A tyrosine on one of the target's helices, able both to pack against a partner and to hydrogen-bond with it, stood out in a site rich in leucine and isoleucine. The target was a bacterial DUF45 domain-containing protein, and the binder was a 67-residue minibinder that met it with two helices. All structures and binding changes described here were predicted by computation, and none was observed experimentally.

Target sequence: MKLPWYVISKGSLLHHLPLIGKSTAQSLGPIILIPDNIYRDLKSEKPNPRHIALLIHEETHRKRQKKIGYLKFAYKYLFDSKFRFQEELLAVKEAMRYLKSMKIAFDFEKKAKFLSSYVYLWPVSKEYAEKELHKVWDEI

Starting binder: DDDDDFLSREIRRLIEEAYERVYIVIAIIEEKKKNGEDDEELKELREFAAALEEILIELMKRAKESQ

The predicted pose of the binder on its target:
């Protein structure tokens, strides 16, 4: 598929920097950084639907940052654990809409483990995250 | 004690991540300037870079206060 200007492969940036989470996608304000293997797949004729869902997740973060304002979003995301968890749920929800439309299962336990980990600064317990993920899935 | 050590390590990790993100954004800005890219895209990138620098200053302030 054709990708927007703001979707950038981490491969082009990794030669000179230690990037935390080289194998993960991330939203960096107006920019989305994608691991090179996923970036190449997204540019192909038939991208993996899970990679499309990942891009939808990051695009939600990008849109939210633009809407709220980069400084305000960054501050709240870092220092307000409730805000951080809710923003992750919003992004997961949009990815879930796509996966559900494609009849692809969602791995609740794996996602709940990440959302309750140091990657997200431990905003909630794994059990609470998994319960909230099921609620979102059932609503859509 | 243990909670203070944990907080100090996490703040330092966040500072390192912020520095890396600033470098990435600056590298992208320079690449787009070399290619004659749209001023609107560059404006958005500069606004985000400014936000990151303010966050970095705040994290450094909190790191000193935790020592």
């Amino acid at each position: 598929m054709k990708l927007p200007w703001y979707v950038i492969s981490k491969g082009s940036l990794l030669h000179h920097l230690p990037l935390i989470g080289k194998s993960t996608a991330q939203s960096l304000g107006p920019i989305i950084l994608i691991p090179d293997n996923i970036y190449r797949d997204l540019k192909s004729e038939k991208p993996n639907p899970r990679h499309i869902a990942l891009l939808i997740h990051e695009e939600t973060h990008r849109k939210r940052q633009k809407k709220i304002g980069y400084l305000k979003f960054a501050y709240k995301y870092l220092f307000d654990s409730k805000f951080r968890f809710q923003e992750e749920l919003l992004a997961v929800k949009e990815a879930m809409r796509y996966l559900k439309s494609m009849k692809i299962a969602f791995d609740f336990e794996k996602k709940a483990k990440f959302l309750s980990s140091y990657v997200y600064l431990w905003p909630v317990s794994k059990e609470y995250a998994e319960k909230e993920l099921h609620k979102v899935w059932d609503e859509i | 004690d243990d909670d203070d050590d944990f907080l100090s390590r996490e703040i330092r990790r966040l500072i390192e991540e912020a520095y890396e993100r600033v470098y990435i954004v600056i590298a992208i800005i320079e690449e787009k300037k070399k290619n004659g890219e749209d001023d609107e895209e560059l404006k958005e990138l500069r606004e985000f870079a400014a936000a990151l620098e303010e966050i970095l200053i705040e994290l450094m302030k909190r790191a000193k206060e935790s020592q």

Each mutant was built on the running best, initially the starting binder, and compared with it.

## Mutant 1

Leu45Asn/Glu54Val made predicted binding much weaker. On the binder's second helix, Leu45 had packed against target Ile31, and Glu54 against target Leu71. The mutant could not be placed reliably on the target. A polar asparagine may have suited the isoleucine poorly, but either change could have been responsible.

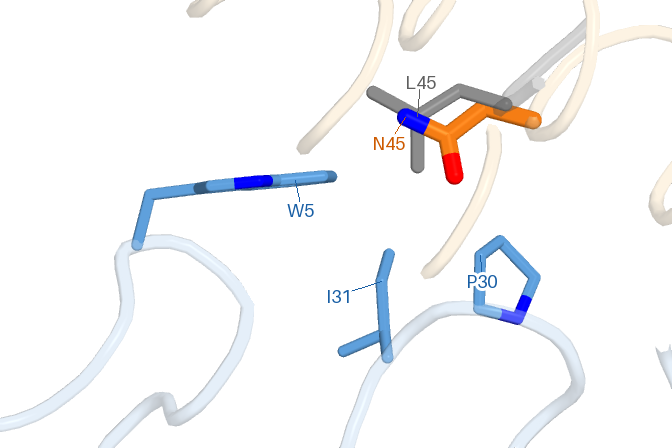
Leu45Asn near target Trp5, Pro30 and Ile31, with the old side chain gray, the new one orange and target residues blue. Each close-up shows one of several predicted models, with close polar atoms joined by dashes; the discussion ignores those that don't recur across predictions.

## Mutant 2

Arg21His was likely, relative to the running best, very detrimental to binding. Arg21, on the first helix, had rested on Leu28 in a target strand, and with histidine no dependable complex emerged. A flexible hydrocarbon stem probably reached that leucine better than a compact polar ring could.

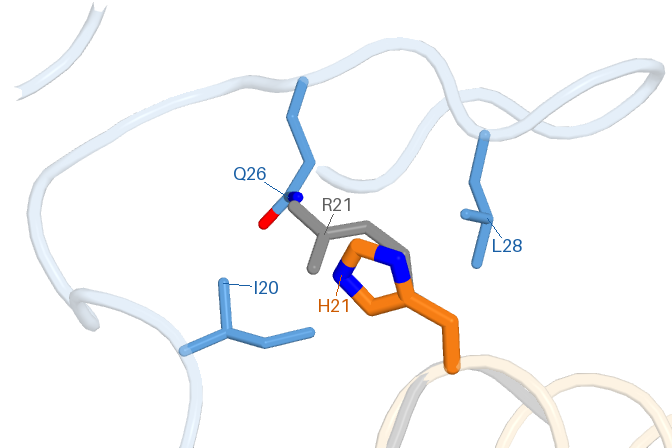
Arg21His beside target Ile20, Gln26 and Leu28.

## Mutant 3

Under Arg21Gly/Ala51Tyr, predicted affinity moved sharply downward. Binder Arg21 had touched target Leu28, while Ala51, on the second helix, had sat against target Tyr70 and Leu71. The binding mode became uncertain. Glycine removed a side chain and tyrosine added bulk to a possibly tight spot, so both were plausible causes.

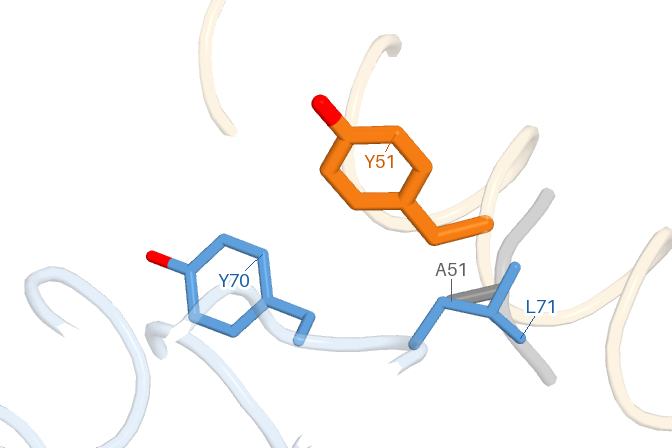
Ala51Tyr beside target Tyr70 and Leu71.

## Mutant 4

Tyr23His made binding much weaker in the model. Tyr23, on the first helix, had packed on Leu17 in a target loop, whereas histidine held no lasting contact. The smaller, more polar ring apparently could not cover the leucine.

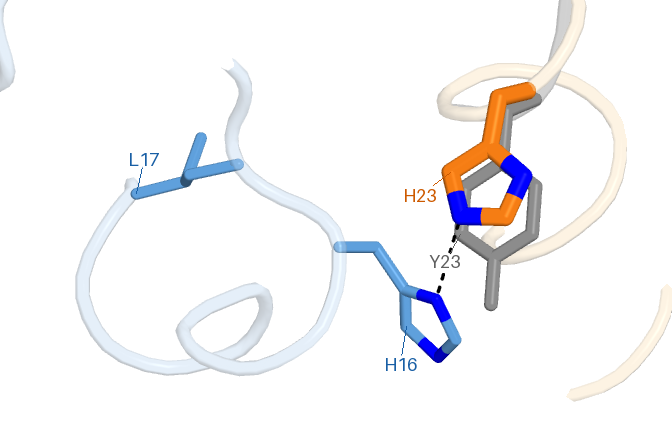
Tyr23His near target His16 and Leu17.

## Mutant 5

Ala51Gly was predicted to be highly detrimental relative to the running best. The binder lost the methyl group that had met target Tyr70 and Leu71, and its position on the target became unclear. Glycine may have both left a gap and loosened the helix.

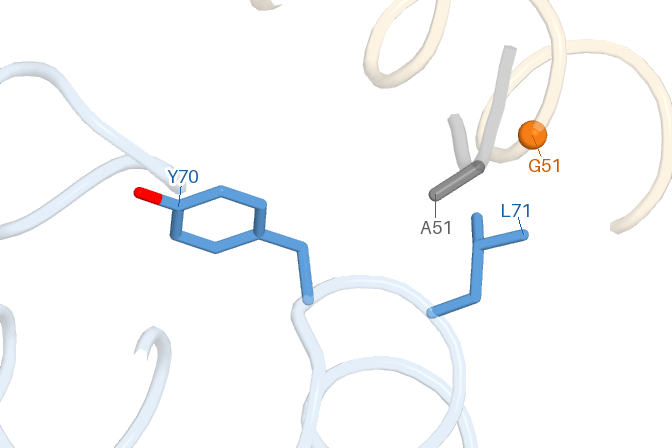
Ala51Gly next to target Tyr70 and Leu71.

## Mutant 6

Under Glu17Val/Leu45Met, computed affinity fell steeply. Binder Glu17, on the first helix, had made no stable contact, while Leu45 had lain against target Ile31. No convincing complex remained. Methionine is also hydrophobic, so leucine's shape may have mattered, although valine, a poor helix former, could equally have done the harm.

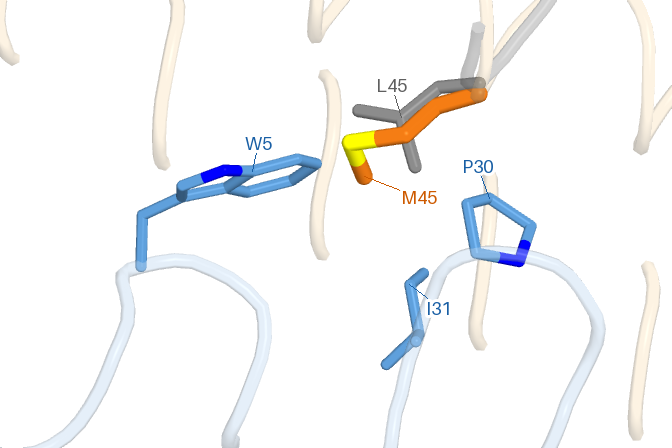
Leu45Met near target Trp5, Pro30 and Ile31.

## Mutant 7

Ile24Met/Glu41Gln made predicted binding far weaker. Ile24, on the first helix, had nestled among target Leu17, Leu28 and Leu33, and Glu41, on the second, had touched target Trp5. The mutant had no trustworthy placement. A branched side chain may have fitted the leucine cluster better, but the two changes were not separated.

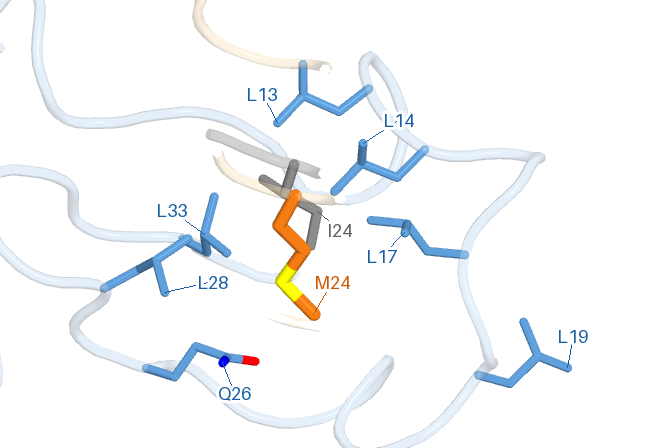
Ile24Met among target residues including Leu17, Leu28 and Leu33.

## Mutant 8

Ala51Lys was likely very detrimental to binding compared with the running best. A long, charged side chain replaced the methyl facing target Tyr70 and Leu71, and the complex became ill-defined. Together with the glycine and tyrosine mutants, this suggested a space sized for alanine.

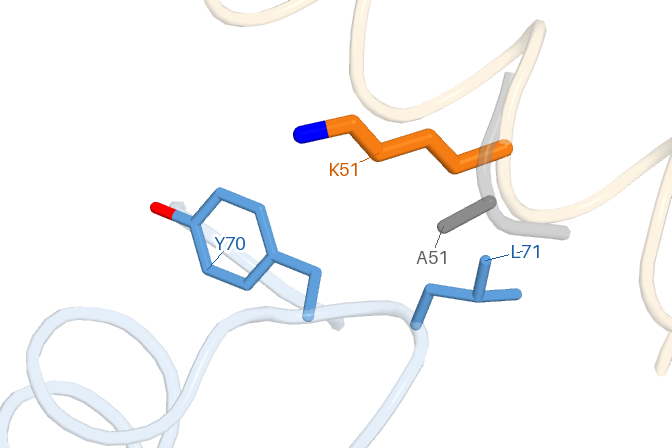
Ala51Lys facing target Tyr70 and Leu71.

## Mutant 9

Under Glu41His, predicted affinity moved strongly upward. Binder Glu41 had only packed against Trp5, in a target loop, whereas histidine both packed and formed a hydrogen bond with it. A ring with polar nitrogens plausibly made a better partner for tryptophan. The gain came even though binder Ile24 lost touch with target Leu28 and Leu33. This mutant became the running best.

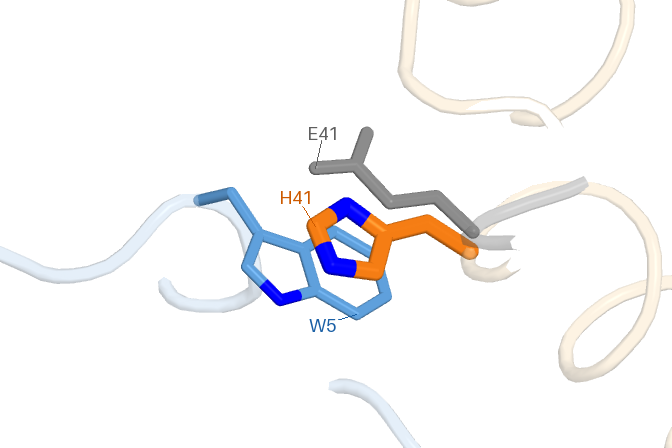
Glu41His beside target Trp5.

## Mutant 10

Phe48Leu/Ala49Leu made modelled binding much weaker. On the second helix, Leu48 still met target Leu28, Gly29, Pro30 and Tyr70, as Phe48 had, and position 49 had no consistent contact before or after. However, binder Glu44 lost its packing and hydrogen bond with target Tyr70, and binder Glu20 its packing on target Leu17. Either change might have shifted the helices slightly.

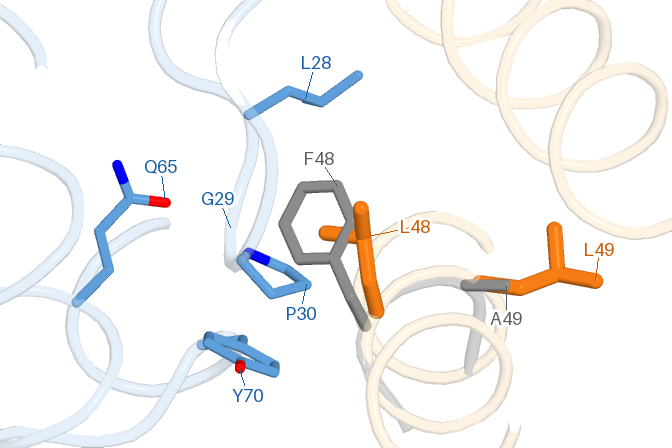
Phe48Leu/Ala49Leu near target Leu28, Gly29, Pro30 and Tyr70.

## Mutant 11

Ala27Ile/Phe48Leu was, relative to the running best, predicted to be strongly detrimental. Ile27, on the first helix, reached target His16 where alanine had held no contact, and binder Ile28 and Leu52 picked up target Leu13 and Leu28, respectively. Yet binder Leu48 and Glu44 no longer packed on target Tyr70, and binder Leu45 left target Pro30. The new contacts apparently did not make up for those lost.

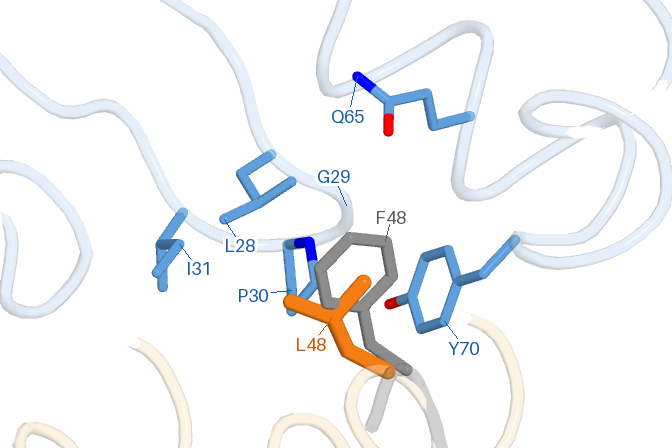
Phe48Leu with target Leu28, Gly29, Pro30, Ile31 and Tyr70.

## Mutant 12

Under Arg13Ala/Phe48His, expected affinity dropped sharply. Arg13, on the first helix, had only grazed target Tyr118 and Leu121, while Phe48 had spanned target Leu28, Gly29, Pro30 and Tyr70. The mutant found no reliable binding mode. A polar ring on that largely nonpolar patch was the likelier cause, though it was not tested alone.

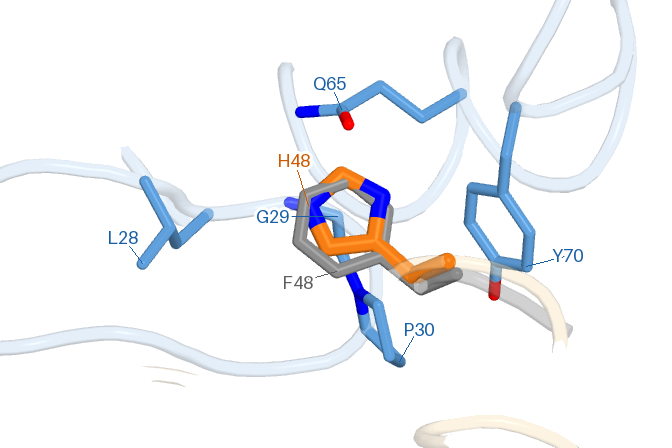
Phe48His facing target Leu28, Gly29, Pro30 and Tyr70.

## Mutant 13

Phe6Tyr made predicted binding essentially no different. Phe6, early in the first helix, had touched target Trp122 in the starting binder but had no persistent contact in the running best, and neither did tyrosine. The added hydroxyl probably had little to engage. Binder Glu47 gained packing on target Tyr70 without evident benefit, and the change was not kept.

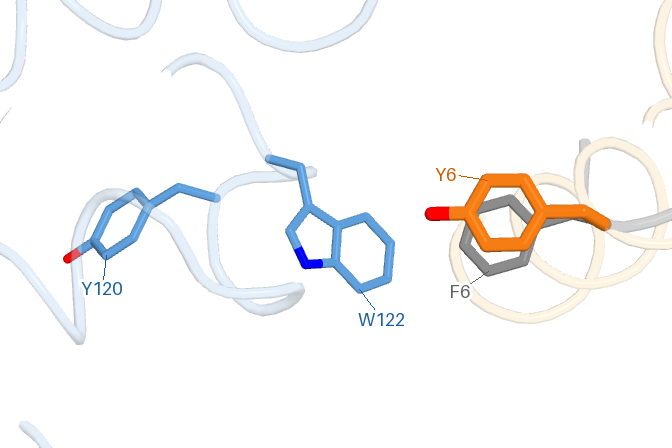
Phe6Tyr near target Tyr120 and Trp122.

## Mutant 14

Phe48Val/Glu58Thr was likely far worse for binding than the running best. Binder Phe48 had covered target Leu28 through Pro30 and Tyr70, and Glu58, further along the second helix, had lain against target Tyr75 and Phe79. No well-defined complex survived. Both replacements were shorter and beta-branched, which could have cost reach and helix stability.

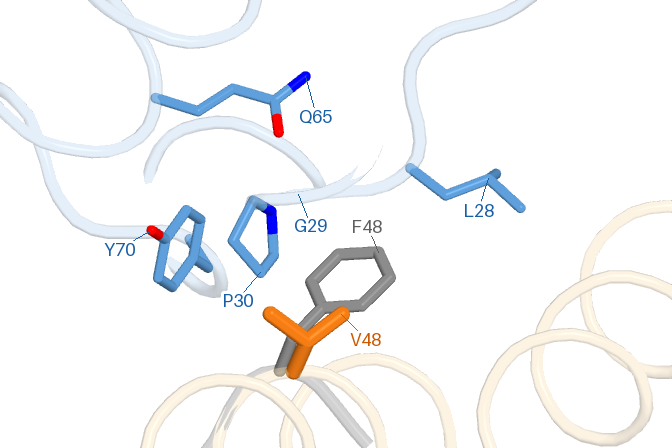
Phe48Val opposite target Leu28, Gly29, Pro30 and Tyr70.

## Mutant 15

Under Glu10Met/Glu44Asp, predicted affinity moved upward. On the first helix, Glu10 had merely brushed target Leu121, whereas methionine packed on both Leu121 and Trp122, a hydrophobic pair in a target loop. Binder Asp44 no longer packed on target Lys66 but kept the salt bridge to it, the hydrogen bond to target Tyr70 and the packing on Pro30 and Tyr70.

Elsewhere, binder Glu16, Leu45 and Glu47 gained contacts with target Leu19, Ile31 and Tyr70, respectively, while binder Val25 left target Leu28. The added hydrophobic cover offered a plausible explanation, but neither change could be credited alone. Both joined His41 in the running best.

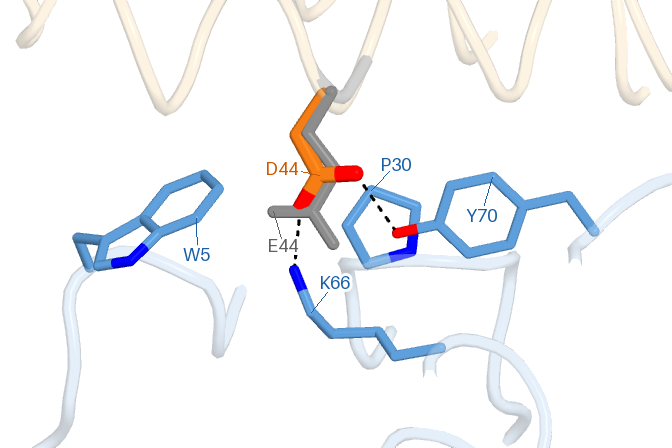
Glu44Asp with target Trp5, Pro30, Lys66 and Tyr70.

## Mutant 16

Arg21Glu/Phe48Leu made computed binding weaker. Binder Glu21 retained the contact with target Leu28 and added target Ile20, consistent with a flexible stem serving there despite the reversed charge. Leu48 kept the partners of Phe48, but binder Ile28 lost target Ile31 and binder Leu45 lost target Pro30. Leucine may have filled the patch less fully than phenylalanine, although it always came with a second change.

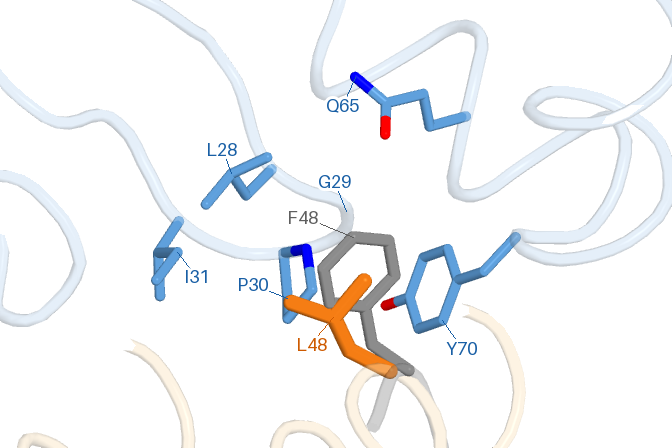
Phe48Leu against target Leu28, Gly29, Pro30, Ile31 and Tyr70.

## Mutant 17

Leu59Val was likely, relative to the running best, detrimental to binding. Leu59, late in the second helix, had packed on Leu78 and Phe79 of a target helix, and valine only skimmed them. Binder Leu14 also lost target Leu78. Valine seemed too short to close this hydrophobic cluster.

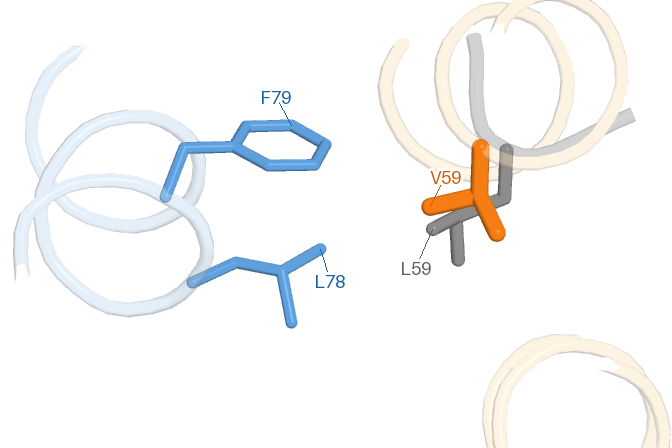
Leu59Val beside target Leu78 and Phe79.

## Mutant 18

Under Asp44Ser/Glu58Ala, modelled affinity declined. Binder Ser44 kept only target Pro30, giving up the salt bridge with Lys66 and both the hydrogen bond and packing with Tyr70. Binder Ala58 still touched target Tyr75 but no longer reached Phe79. Either loss could have accounted for the result.

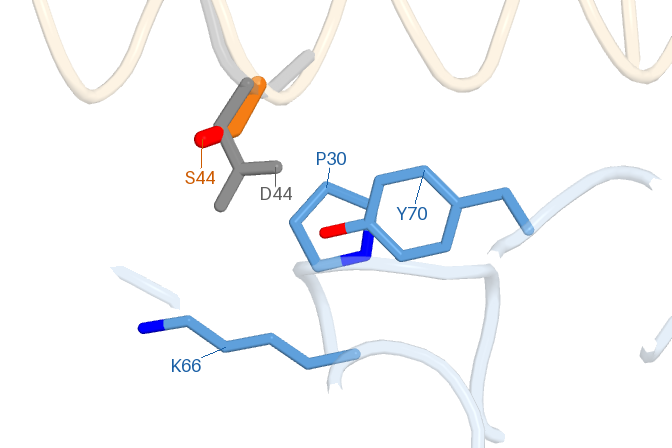
Asp44Ser near target Pro30, Lys66 and Tyr70.

## What the predictions favored

The best design overall was mutant 15, carrying Glu10Met/Glu41His/Glu44Asp. It was predicted to bind much more strongly than the starting binder, with a confidently modelled interface.

Final binder: DDDDDFLSRMIRRLIEEAYERVYIVIAIIEEKKKNGEDDEHLKDLREFAAALEEILIELMKRAKESQ

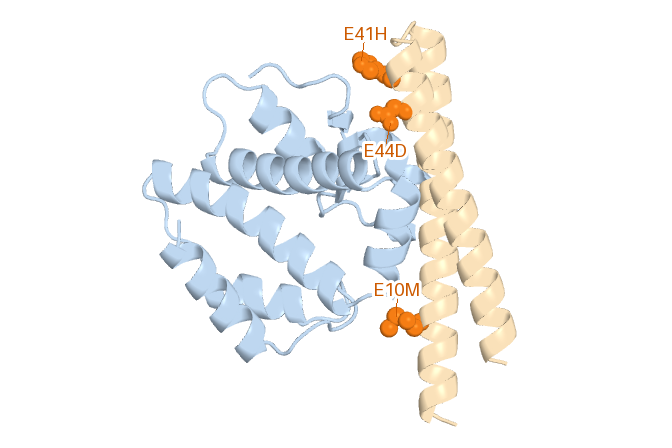
The whole final complex, with the target pale blue, the binder pale orange and side chains that differ from the start as orange spheres.

The predictions favored close hydrophobic packing with a few well-placed polar partners. Single changes gave the clearest evidence: histidine at binder position 41 for target Trp5, alanine at 51 against target Tyr70 and Leu71, tyrosine at 23 over target Leu17, a long flexible side chain at 21 on target Leu28, and leucine at 59 reaching target Leu78 and Phe79.

Paired changes suggested, less firmly, phenylalanine at binder position 48 across target Leu28 through Pro30 and Tyr70, an acid at 44 for target Lys66 and Tyr70, and methionine at 10 on target Leu121 and Trp122. They also supported keeping binder Ile24 and Leu45 on their hydrophobic patches and Glu58 along target Tyr75 and Phe79. Binder Glu20 hydrogen-bonded to the backbone of target Leu19 and Ile20 in both the starting and final designs, but was never varied.

The predictions argued against glycine or bulky residues at binder position 51, histidine at 21 or 23, and smaller side chains at 48 or 59.